Substitutions in a minibinder against an oyster C1q domain-containing protein

The target was a C1q domain-containing protein from Ostreidae, possibly a single domain of it: MKKASAFKRSGIPEKARAADTPIAFYAYSSHTFPRPSDHFILNFDTIITNLGNGYHPHSGTFIAIRPGYYVFTWSFRIQRDAHISTELVVNDTPRGSVYYDATEKVDGNTGGTVVVHVNQGDEVFIRTTNTNYNLGDILSDNAGRTYFGGWLLS

The starting design was an 88-residue minibinder: GSLFLIIEVELDDDNKVKVLDIQVYRDDEEVDLKGVEIEAELVEVESDDDKPPRIRVKLKDKDDDDAVTFILRLKKIGKIYRAIGKKD

Co-folded model of the target and the binder:
Amino acid sequence: MKKASAFKRSGIPEKARAADTPIAFYAYSSHTFPRPSDHFILNFDTIITNLGNGYHPHSGTFIAIRPGYYVFTWSFRIQRDAHISTELVVNDTPRGSVYYDATEKVDGNTGGTVVVHVNQGDEVFIRTTNTNYNLGDILSDNAGRTYFGGWLLS
Amino acid sequence: GSLFLIIEVELDDDNKVKVLDIQVYRDDEEVDLKGVEIEAELVEVESDDDKPPRIRVKLKDKDDDDAVTFILRLKKIGKIYRAIGKKD
């Protein structure tokens, strides 16, 4: 019996149904981002969940294998006296932003959640905004993680 | 069905490609790349354009002479590059 090519149009075997496979991810940073520049992409190097393998730790981005409405959520911890704004970006378009000002305060977390439609192949990531107003470190340790996650609704 | 490729690479000082990750999907289902030869190399950039460099990715089943080739533009993401492509 001849072995079919994995790449022949008619010969690639189908695997389990994609519609039943969940897409979900959750990752956090193991390290501080010292004084990140504007438009700095936060790379969440510690993966806890990556169903569907859409989160890519080398680039810090989620790539949508299936189109649909996704929930994305992120949080970042800033050092005392810092003020930092971050945004969720789909391809080149910001889709949500969050700002926190810890001036005369202690360090803490803030974050956002968005529900957006994405297409197959869209990249989704978290970056500092281009405001020329960001100051200080983004922290991440056992006391409070800077993280990024999401899942496909439908 | 169509094939969908995601590849992430590093480029060294000699513009040699090191593949960090590669995923291929057919109709939203990941293709098993066990036994598939993967070649990735930069394609010479056309003169006078400031366009990002292109990568040629060739996938060949070791038991078949047929191969699938993608020629895609790289996008720089921090310290690495990524390309995404779809082929009917």
């Amino acid at each position: 019996m001849k072995k079919a090519s994995a790449f022949k149009r008619s010969g690639i075997p189908e695997k389990a149904r994609a519609a039943d496979t969940p897409i979900a991810f959750y990752a956090y940073s193991s390290h501080t981002f010292p004084r990140p520049s504007d438009h700095f992409i936060l790379n969440f190097d510690t993966i806890i969940t990556n169903l569907g393998n859409g989160y890519h730790p080398h680039s810090g981005t989620f790539i949508a294998i299936r189109p649909g409405y996704y929930v994305f959520t992120w949080s970042f911890r800033i050092q005392r006296d810092a003020h930092i704004s971050t945004e969720l970006v789909v391809n080149d378009t910001p889709r949500g932003s969050v700002y926190y000002d810890a001036t005369e305060k202690v360090d803490g977390n803030t974050g956002g959640t968005v529900v957006v439609h994405v297409n197959q192949g869209d990249e989704v990531f978290i970056r500092t905004t281009n405001t020329n107003y960001n100051l200080g470190d983004i922290l991440s340790d056992n006391a409070g993680r800077t993280y990024f996650g999401g899942w496909l609704l439908s | 069905g169509s094939l969908f490729l995601i590849i992430e690479v590093e480029l060294d000082d000699d513009n040699k490609v090191k593949v960090l990750d590669i995923q291929v999907y057919r109709d939203d289902e990941e293709v098993d790349l066990k036994g598939v030869e993967i070649e990735a190399e930069l394609v010479e950039v056309e003169s006078d354009d400031d366009k990002p460099p292109r990568i040629r990715v060739k996938l060949k089943d070791k038991d078949d002479d047929d191969a699938v080739t993608f020629i895609l533009r790289l996008k720089k993401i921090g310290k690495i590059y990524r390309a995404i492509g779809k082929k009917d």

The site combined a target loop bearing Asn53, His56, His58, Ser59 and Thr61 with a patch formed by Ile63, Ile65, Arg66, Gln120, Gly121 and Glu123. The binder met these mainly through its strands, and also gathered hydrophobic side chains around the target's Phe7. All structures and outcomes here were computed, with a model's assessment of the interface deciding each comparison, and none was measured. Each round began from the baseline, meaning the best design up to that point.

The first round changed isoleucine 77 to tyrosine, at a binder strand position that rested against the target's Ser59. The substitution likely left complex formation unaffected in the model and was not kept. The ring added contacts with target Ile41 and Thr61 and a hydrogen bond to Glu123, so there seemed to be room for bulk but little reward for it.

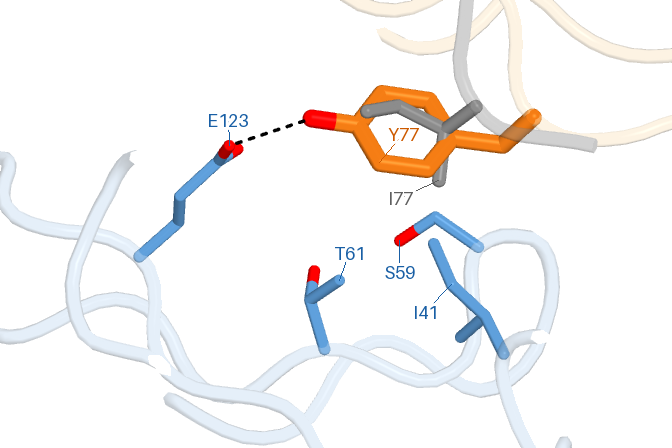
Isoleucine 77 to tyrosine, with the old side chain in gray, the new one in orange, and target Ile41, Ser59, Thr61 and Glu123 in blue. The close-ups each come from a single predicted structure, whose polar contacts are dashed; a bond that most other predictions lack is treated as absent in the text.

Next came aspartate 28 to glycine, in a binder loop where the aspartate lay against target Arg66. Predicted target engagement was comparable to the baseline, which stayed in place. Glycine only grazed target Ala18, Ile65 and Arg66, suggesting that the acidic side chain had contributed little despite its positively charged neighbor.

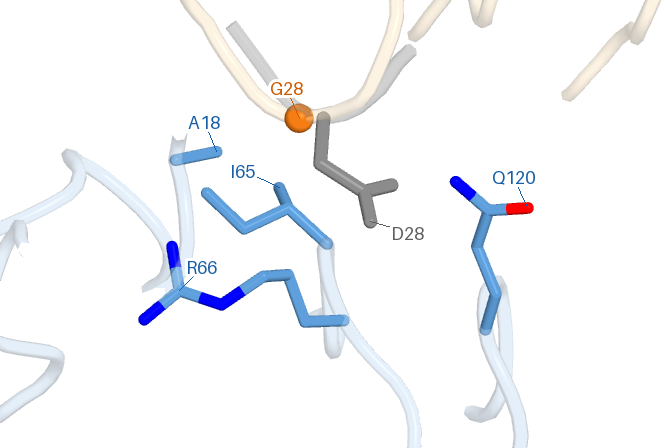
Aspartate 28 to glycine, with target Ala18, Ile65, Arg66 and Gln120.

The third round paired valine 31 to leucine with isoleucine 80 to valine. The loop valine had brushed target Ile12, and the strand isoleucine had leaned on target His58 and Ser59. The variant was predicted to perform better and became the baseline. Binder Leu31 had no consistent partner in this model, while the smaller Val80 retained target His58. These contacts did not explain the gain, and neither substitution could be credited alone.

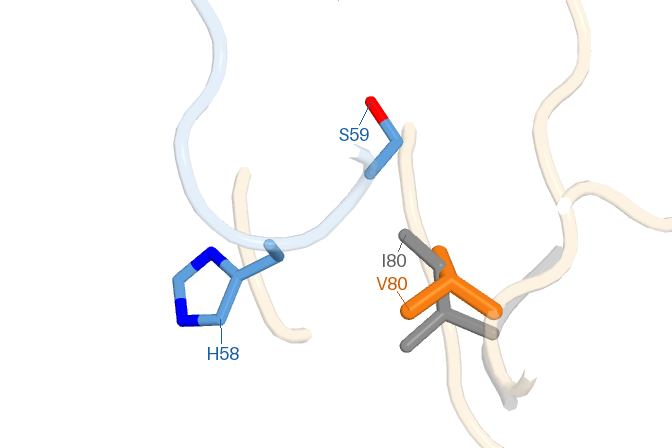
Isoleucine 80 to valine, with target His58 and Ser59.

Round four changed leucine 20 to threonine, on a binder strand where the leucine pressed against target His58. Predicted affinity was lower, and leucine stayed. Threonine made no lasting contact with the target, probably because its short, polar side chain could not cover the histidine ring as leucine had.

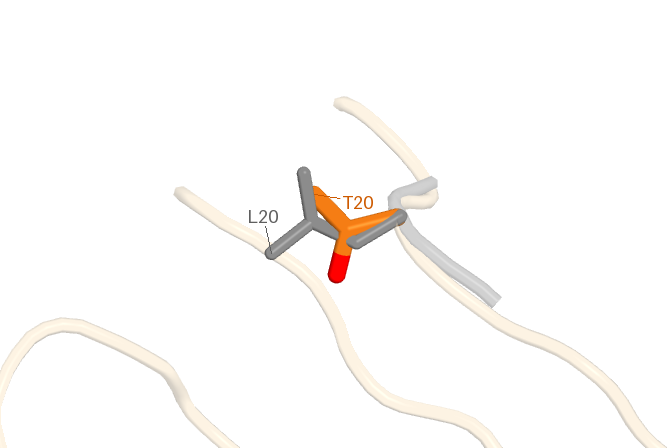
Leucine 20 to threonine, with the old binder overlaid on the new pose and no target residue close enough to draw.

Round five tried isoleucine 77 to leucine, again at the contact with target Ser59. In the model this likely made no difference to complex formation, and it was set aside. Leucine kept that contact and reached target Ile41. As with tyrosine, extra packing toward Ile41 brought no evident benefit.

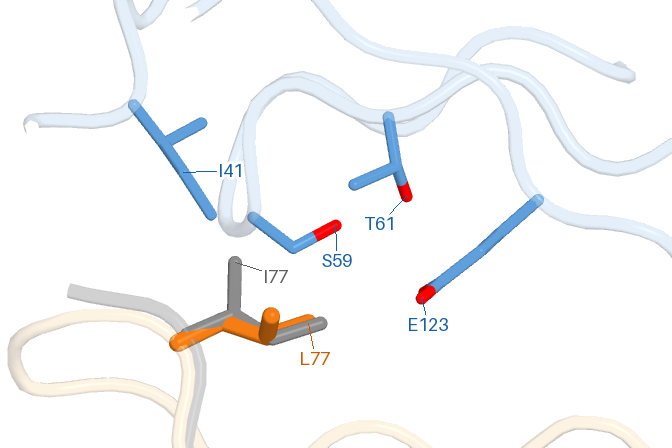
Isoleucine 77 to leucine, with the old binder overlaid on the new pose beside target Ile41, Ser59, Thr61 and Glu123.

Round six combined glutamate 8 to threonine with isoleucine 77 to lysine. The glutamate, on the binder's first strand, had lain against target His56 and hydrogen-bonded to Ser59, which the isoleucine also touched. Computed engagement fell far below the baseline, and both were discarded. Binder Thr8 lost the glutamate's contacts and only skimmed target His58, while the lysine kept target Ser59 and formed a salt bridge with Glu123. Threonine may have been too short to hold the loop, or a charge may have been costly where uncharged side chains had fitted. The pairing left the cause unresolved.

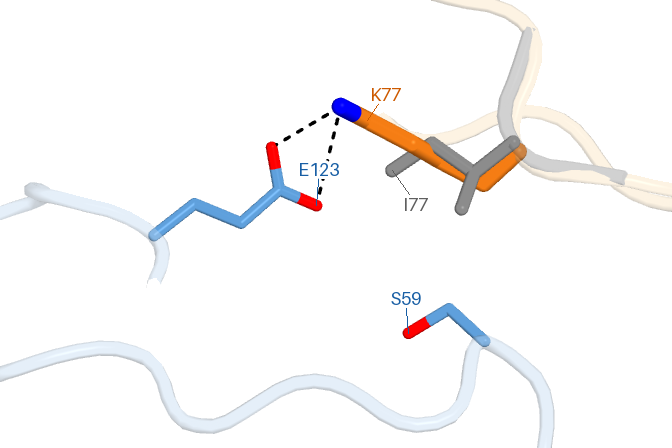
Isoleucine 77 to lysine, with the old binder overlaid on the new pose beside target Ser59 and Glu123.

Round seven changed glutamate 8 to aspartate and aspartate 21 to leucine. The glutamate had held target His56 and Ser59, while the strand aspartate had scarcely reached His56 and His58. The variant was predicted to perform on par with the baseline and was not adopted. Binder Asp8 packed against and hydrogen-bonded to target His58, and the new leucine covered both histidines, but binder Ile6 and Leu20 lost their own histidine contacts. One way of gripping the loop appeared to have replaced another.

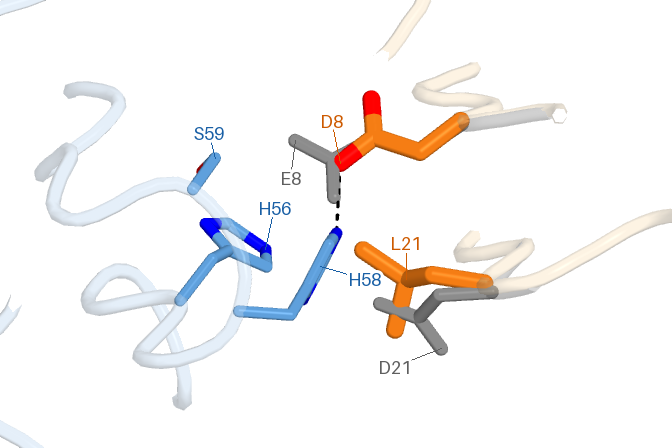
Glutamate 8 to aspartate and aspartate 21 to leucine, with the old binder overlaid on the new pose beside target His56, His58 and Ser59.

Round eight joined glutamate 8 to glutamine, at the same loop contact, with glutamine 23 to tyrosine, on a strand where the glutamine had hydrogen-bonded to the backbone of target Asn53. Expected affinity was about the same, and neither was retained. Binder Gln8 hydrogen-bonded to target His56 and Ser59, while the tyrosine traded the backbone bond for packing on Asn53 and His56. Position 8 therefore seemed not to require a negative charge, although the tyrosine could have masked a loss.

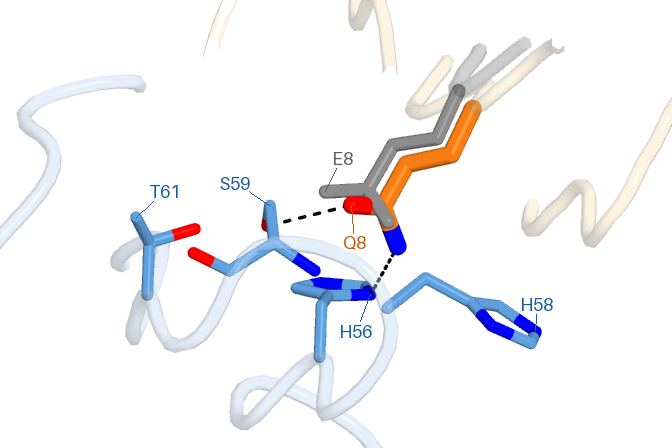
Glutamate 8 to glutamine, with target His56, His58, Ser59 and Thr61.

Round nine changed leucine 20 to histidine, revisiting the contact with target His58. The prediction was that this likely disfavored complex formation, so leucine remained. The new ring found no stable partner on the target. Since polar replacements of different sizes had both lost the contact, leucine's hydrophobic surface probably mattered as well as its reach.

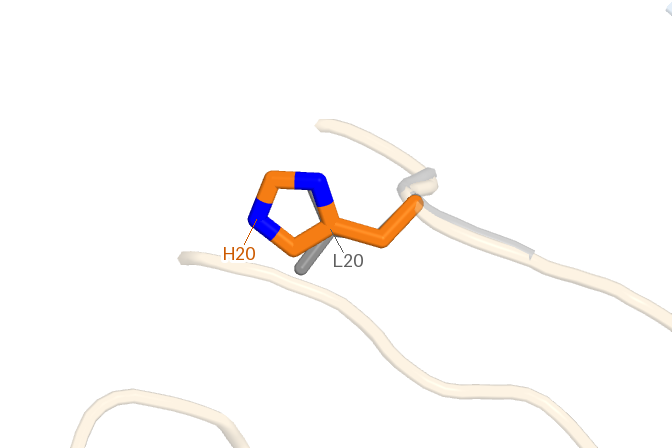
Leucine 20 to histidine, with the old binder overlaid on the new pose and no target residue close enough to draw.

Round ten reversed a binder loop charge with glutamate 29 to lysine, where the glutamate had lightly touched target Ala18. Modelled engagement was similar, and the baseline stood. The pose shifted, setting the lysine against target Glu14 and letting binder Glu30 form a salt bridge and a backbone hydrogen bond with target Lys15. This looked like an alternative arrangement with no net advantage.

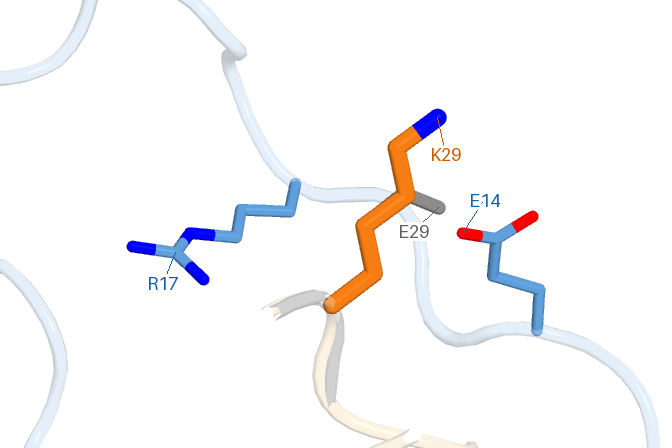
Glutamate 29 to lysine, with the old binder overlaid on the new pose beside target Glu14 and Arg17.

Round eleven changed glutamate 30 to tyrosine in the same loop, where the glutamate had hydrogen-bonded to target Asn53. The variant performed worse than the baseline in the prediction and was dropped. Tyrosine made only glancing contact with that asparagine, so the lost hydrogen bond was a plausible cause.

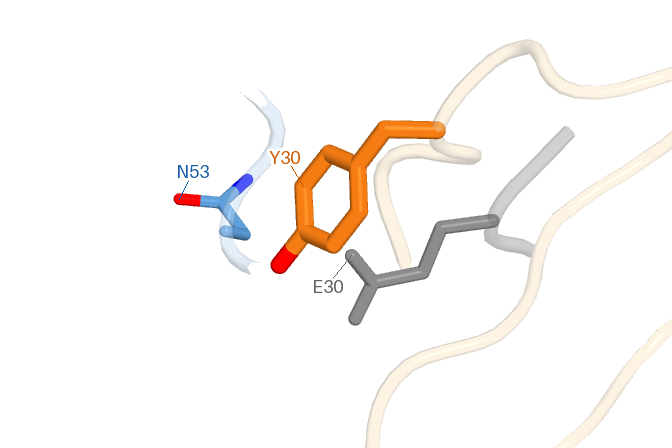
Glutamate 30 to tyrosine, with target Asn53.

Round twelve tried aspartate 28 to tyrosine, at the loop position that had rested on target Arg66. Predicted affinity was higher, and the substitution joined the baseline. The ring spread across target Ile65, Arg66, Pro67 and Gln120. Because removing the aspartate with glycine had changed little, the gain probably came from this added packing rather than from loss of the charge.

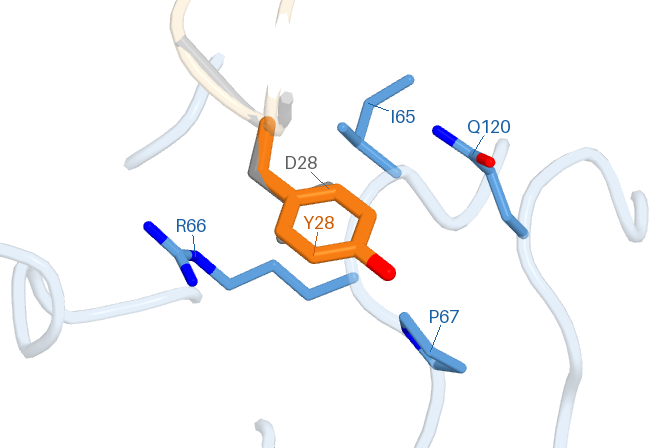
Aspartate 28 to tyrosine, with the old binder overlaid on the new pose beside target Ile65, Arg66, Pro67 and Gln120.

Round thirteen changed glutamine 23 to asparagine, shortening the side chain that had bonded to the backbone of target Asn53. By the model's account this likely favored complex formation, and it was carried forward. The asparagine only brushed target Asn53 and His56, but binder Tyr25 took up a bond to the Asn53 backbone and binder Glu29 gained one to target Thr21. Binder Tyr28 meanwhile lost touch with target Ile65. The benefit may have been indirect, with the shorter side chain letting nearby residues settle differently.

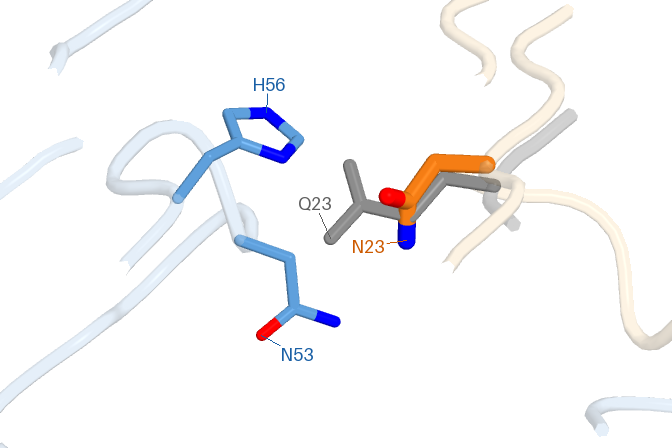
Glutamine 23 to asparagine, with target Asn53 and His56.

Round fourteen changed isoleucine 84 to leucine, on a binder strand over target Ile63 and Gly121. Computed engagement was comparable to the baseline, and isoleucine stayed. Leucine kept only the glycine contact, while binder Phe4 picked up target Ile63, which may have compensated.

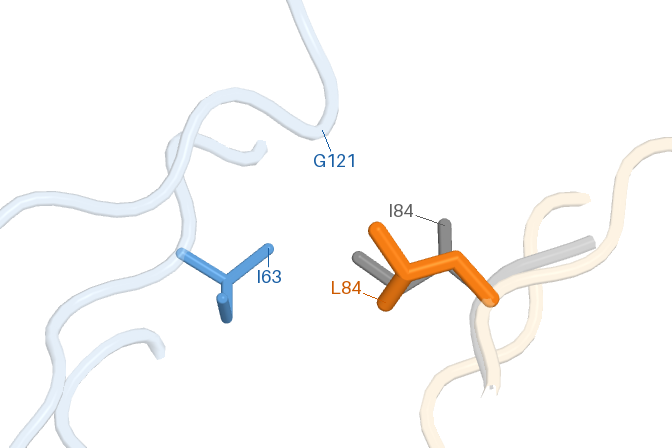
Isoleucine 84 to leucine, with target Ile63 and Gly121.

Round fifteen changed proline 53 to leucine, at a binder loop position with no persistent target contact. The variant was expected to perform about as well as the baseline and was not taken up. Leucine made no such contact either, consistent with a position outside the interface.

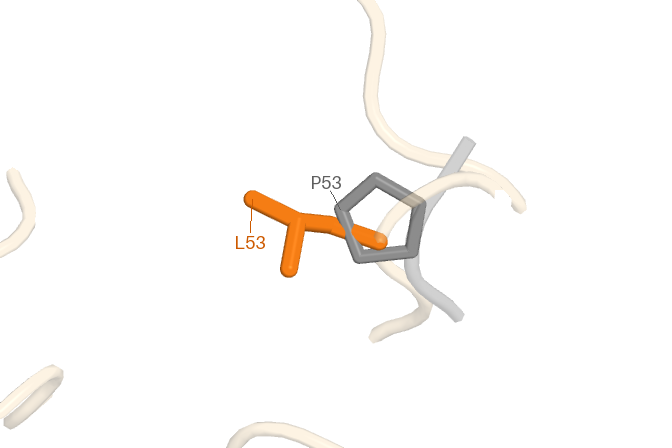
Proline 53 to leucine, with no target residue close enough to draw.

Round sixteen changed aspartate 61 to glutamate, on a binder strand where the aspartate lay against target Phe7. Predicted affinity was essentially unchanged, and aspartate was kept. The longer side chain retained that contact, reached target Ser5 and hydrogen-bonded to the backbone of Ala6. Contacts so near the target's N terminus may have been too mobile to add much.

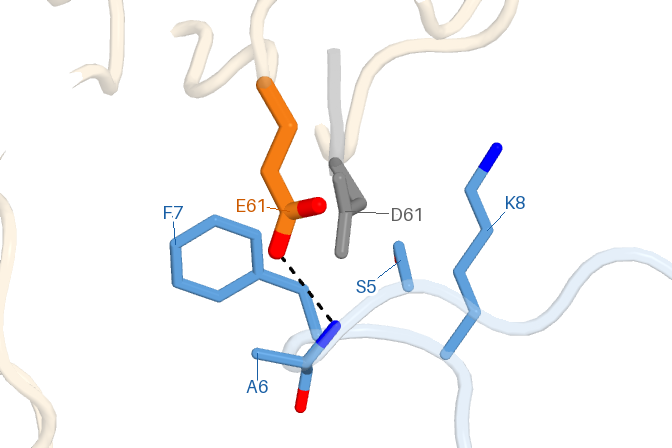
Aspartate 61 to glutamate, with target Ser5, Ala6, Phe7 and Lys8.

The best design carried glutamine 23 to asparagine, aspartate 28 to tyrosine, valine 31 to leucine and isoleucine 80 to valine. It was predicted to be far better than the start, and its interface was modelled with confidence: GSLFLIIEVELDDDNKVKVLDINVYRDYEELDLKGVEIEAELVEVESDDDKPPRIRVKLKDKDDDDAVTFILRLKKIGKVYRAIGKKD

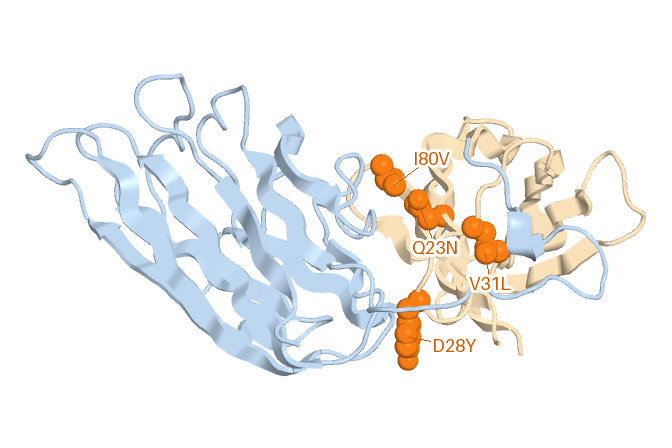
The final complex, with the target in pale blue, the binder in pale orange, and side chains that differ from the start as orange spheres.

Overall, the predictions favored a binder that covered the target loop from His56 to Ser59 with both hydrophobic packing and hydrogen bonds. Binder Leu20 and Val80 lay on target His58, while binder position 8 supplied a polar partner, with glutamate retained and glutamine or aspartate tolerated in paired substitutions. Binder position 77 accepted isoleucine, leucine or tyrosine. The predictions also favored an aromatic ring at binder position 28 over target Arg66 and Pro67, a short amide at position 23, and hydrogen bonds from binder Tyr25 and Glu30 to target Asn53.

The rest of the modelled interface went largely untested. Binder Phe4, Ile6, Tyr25 and Ile84 covered the target's Ile63 and Ile65 patch, and binder Lys75 and Arg82 formed salt bridges with target Glu123. Binder Val36, Leu59, Asp61 and Val68 surrounded target Phe7, with binder Leu31 resting on the adjacent Ala6.

The predictions disfavored polar replacements for binder Leu20, tyrosine in place of Glu30 and, most strongly, threonine at position 8 together with lysine at position 77. Reaching for extra contacts at target Ile41, Glu14 or Ser5 brought no predicted gain.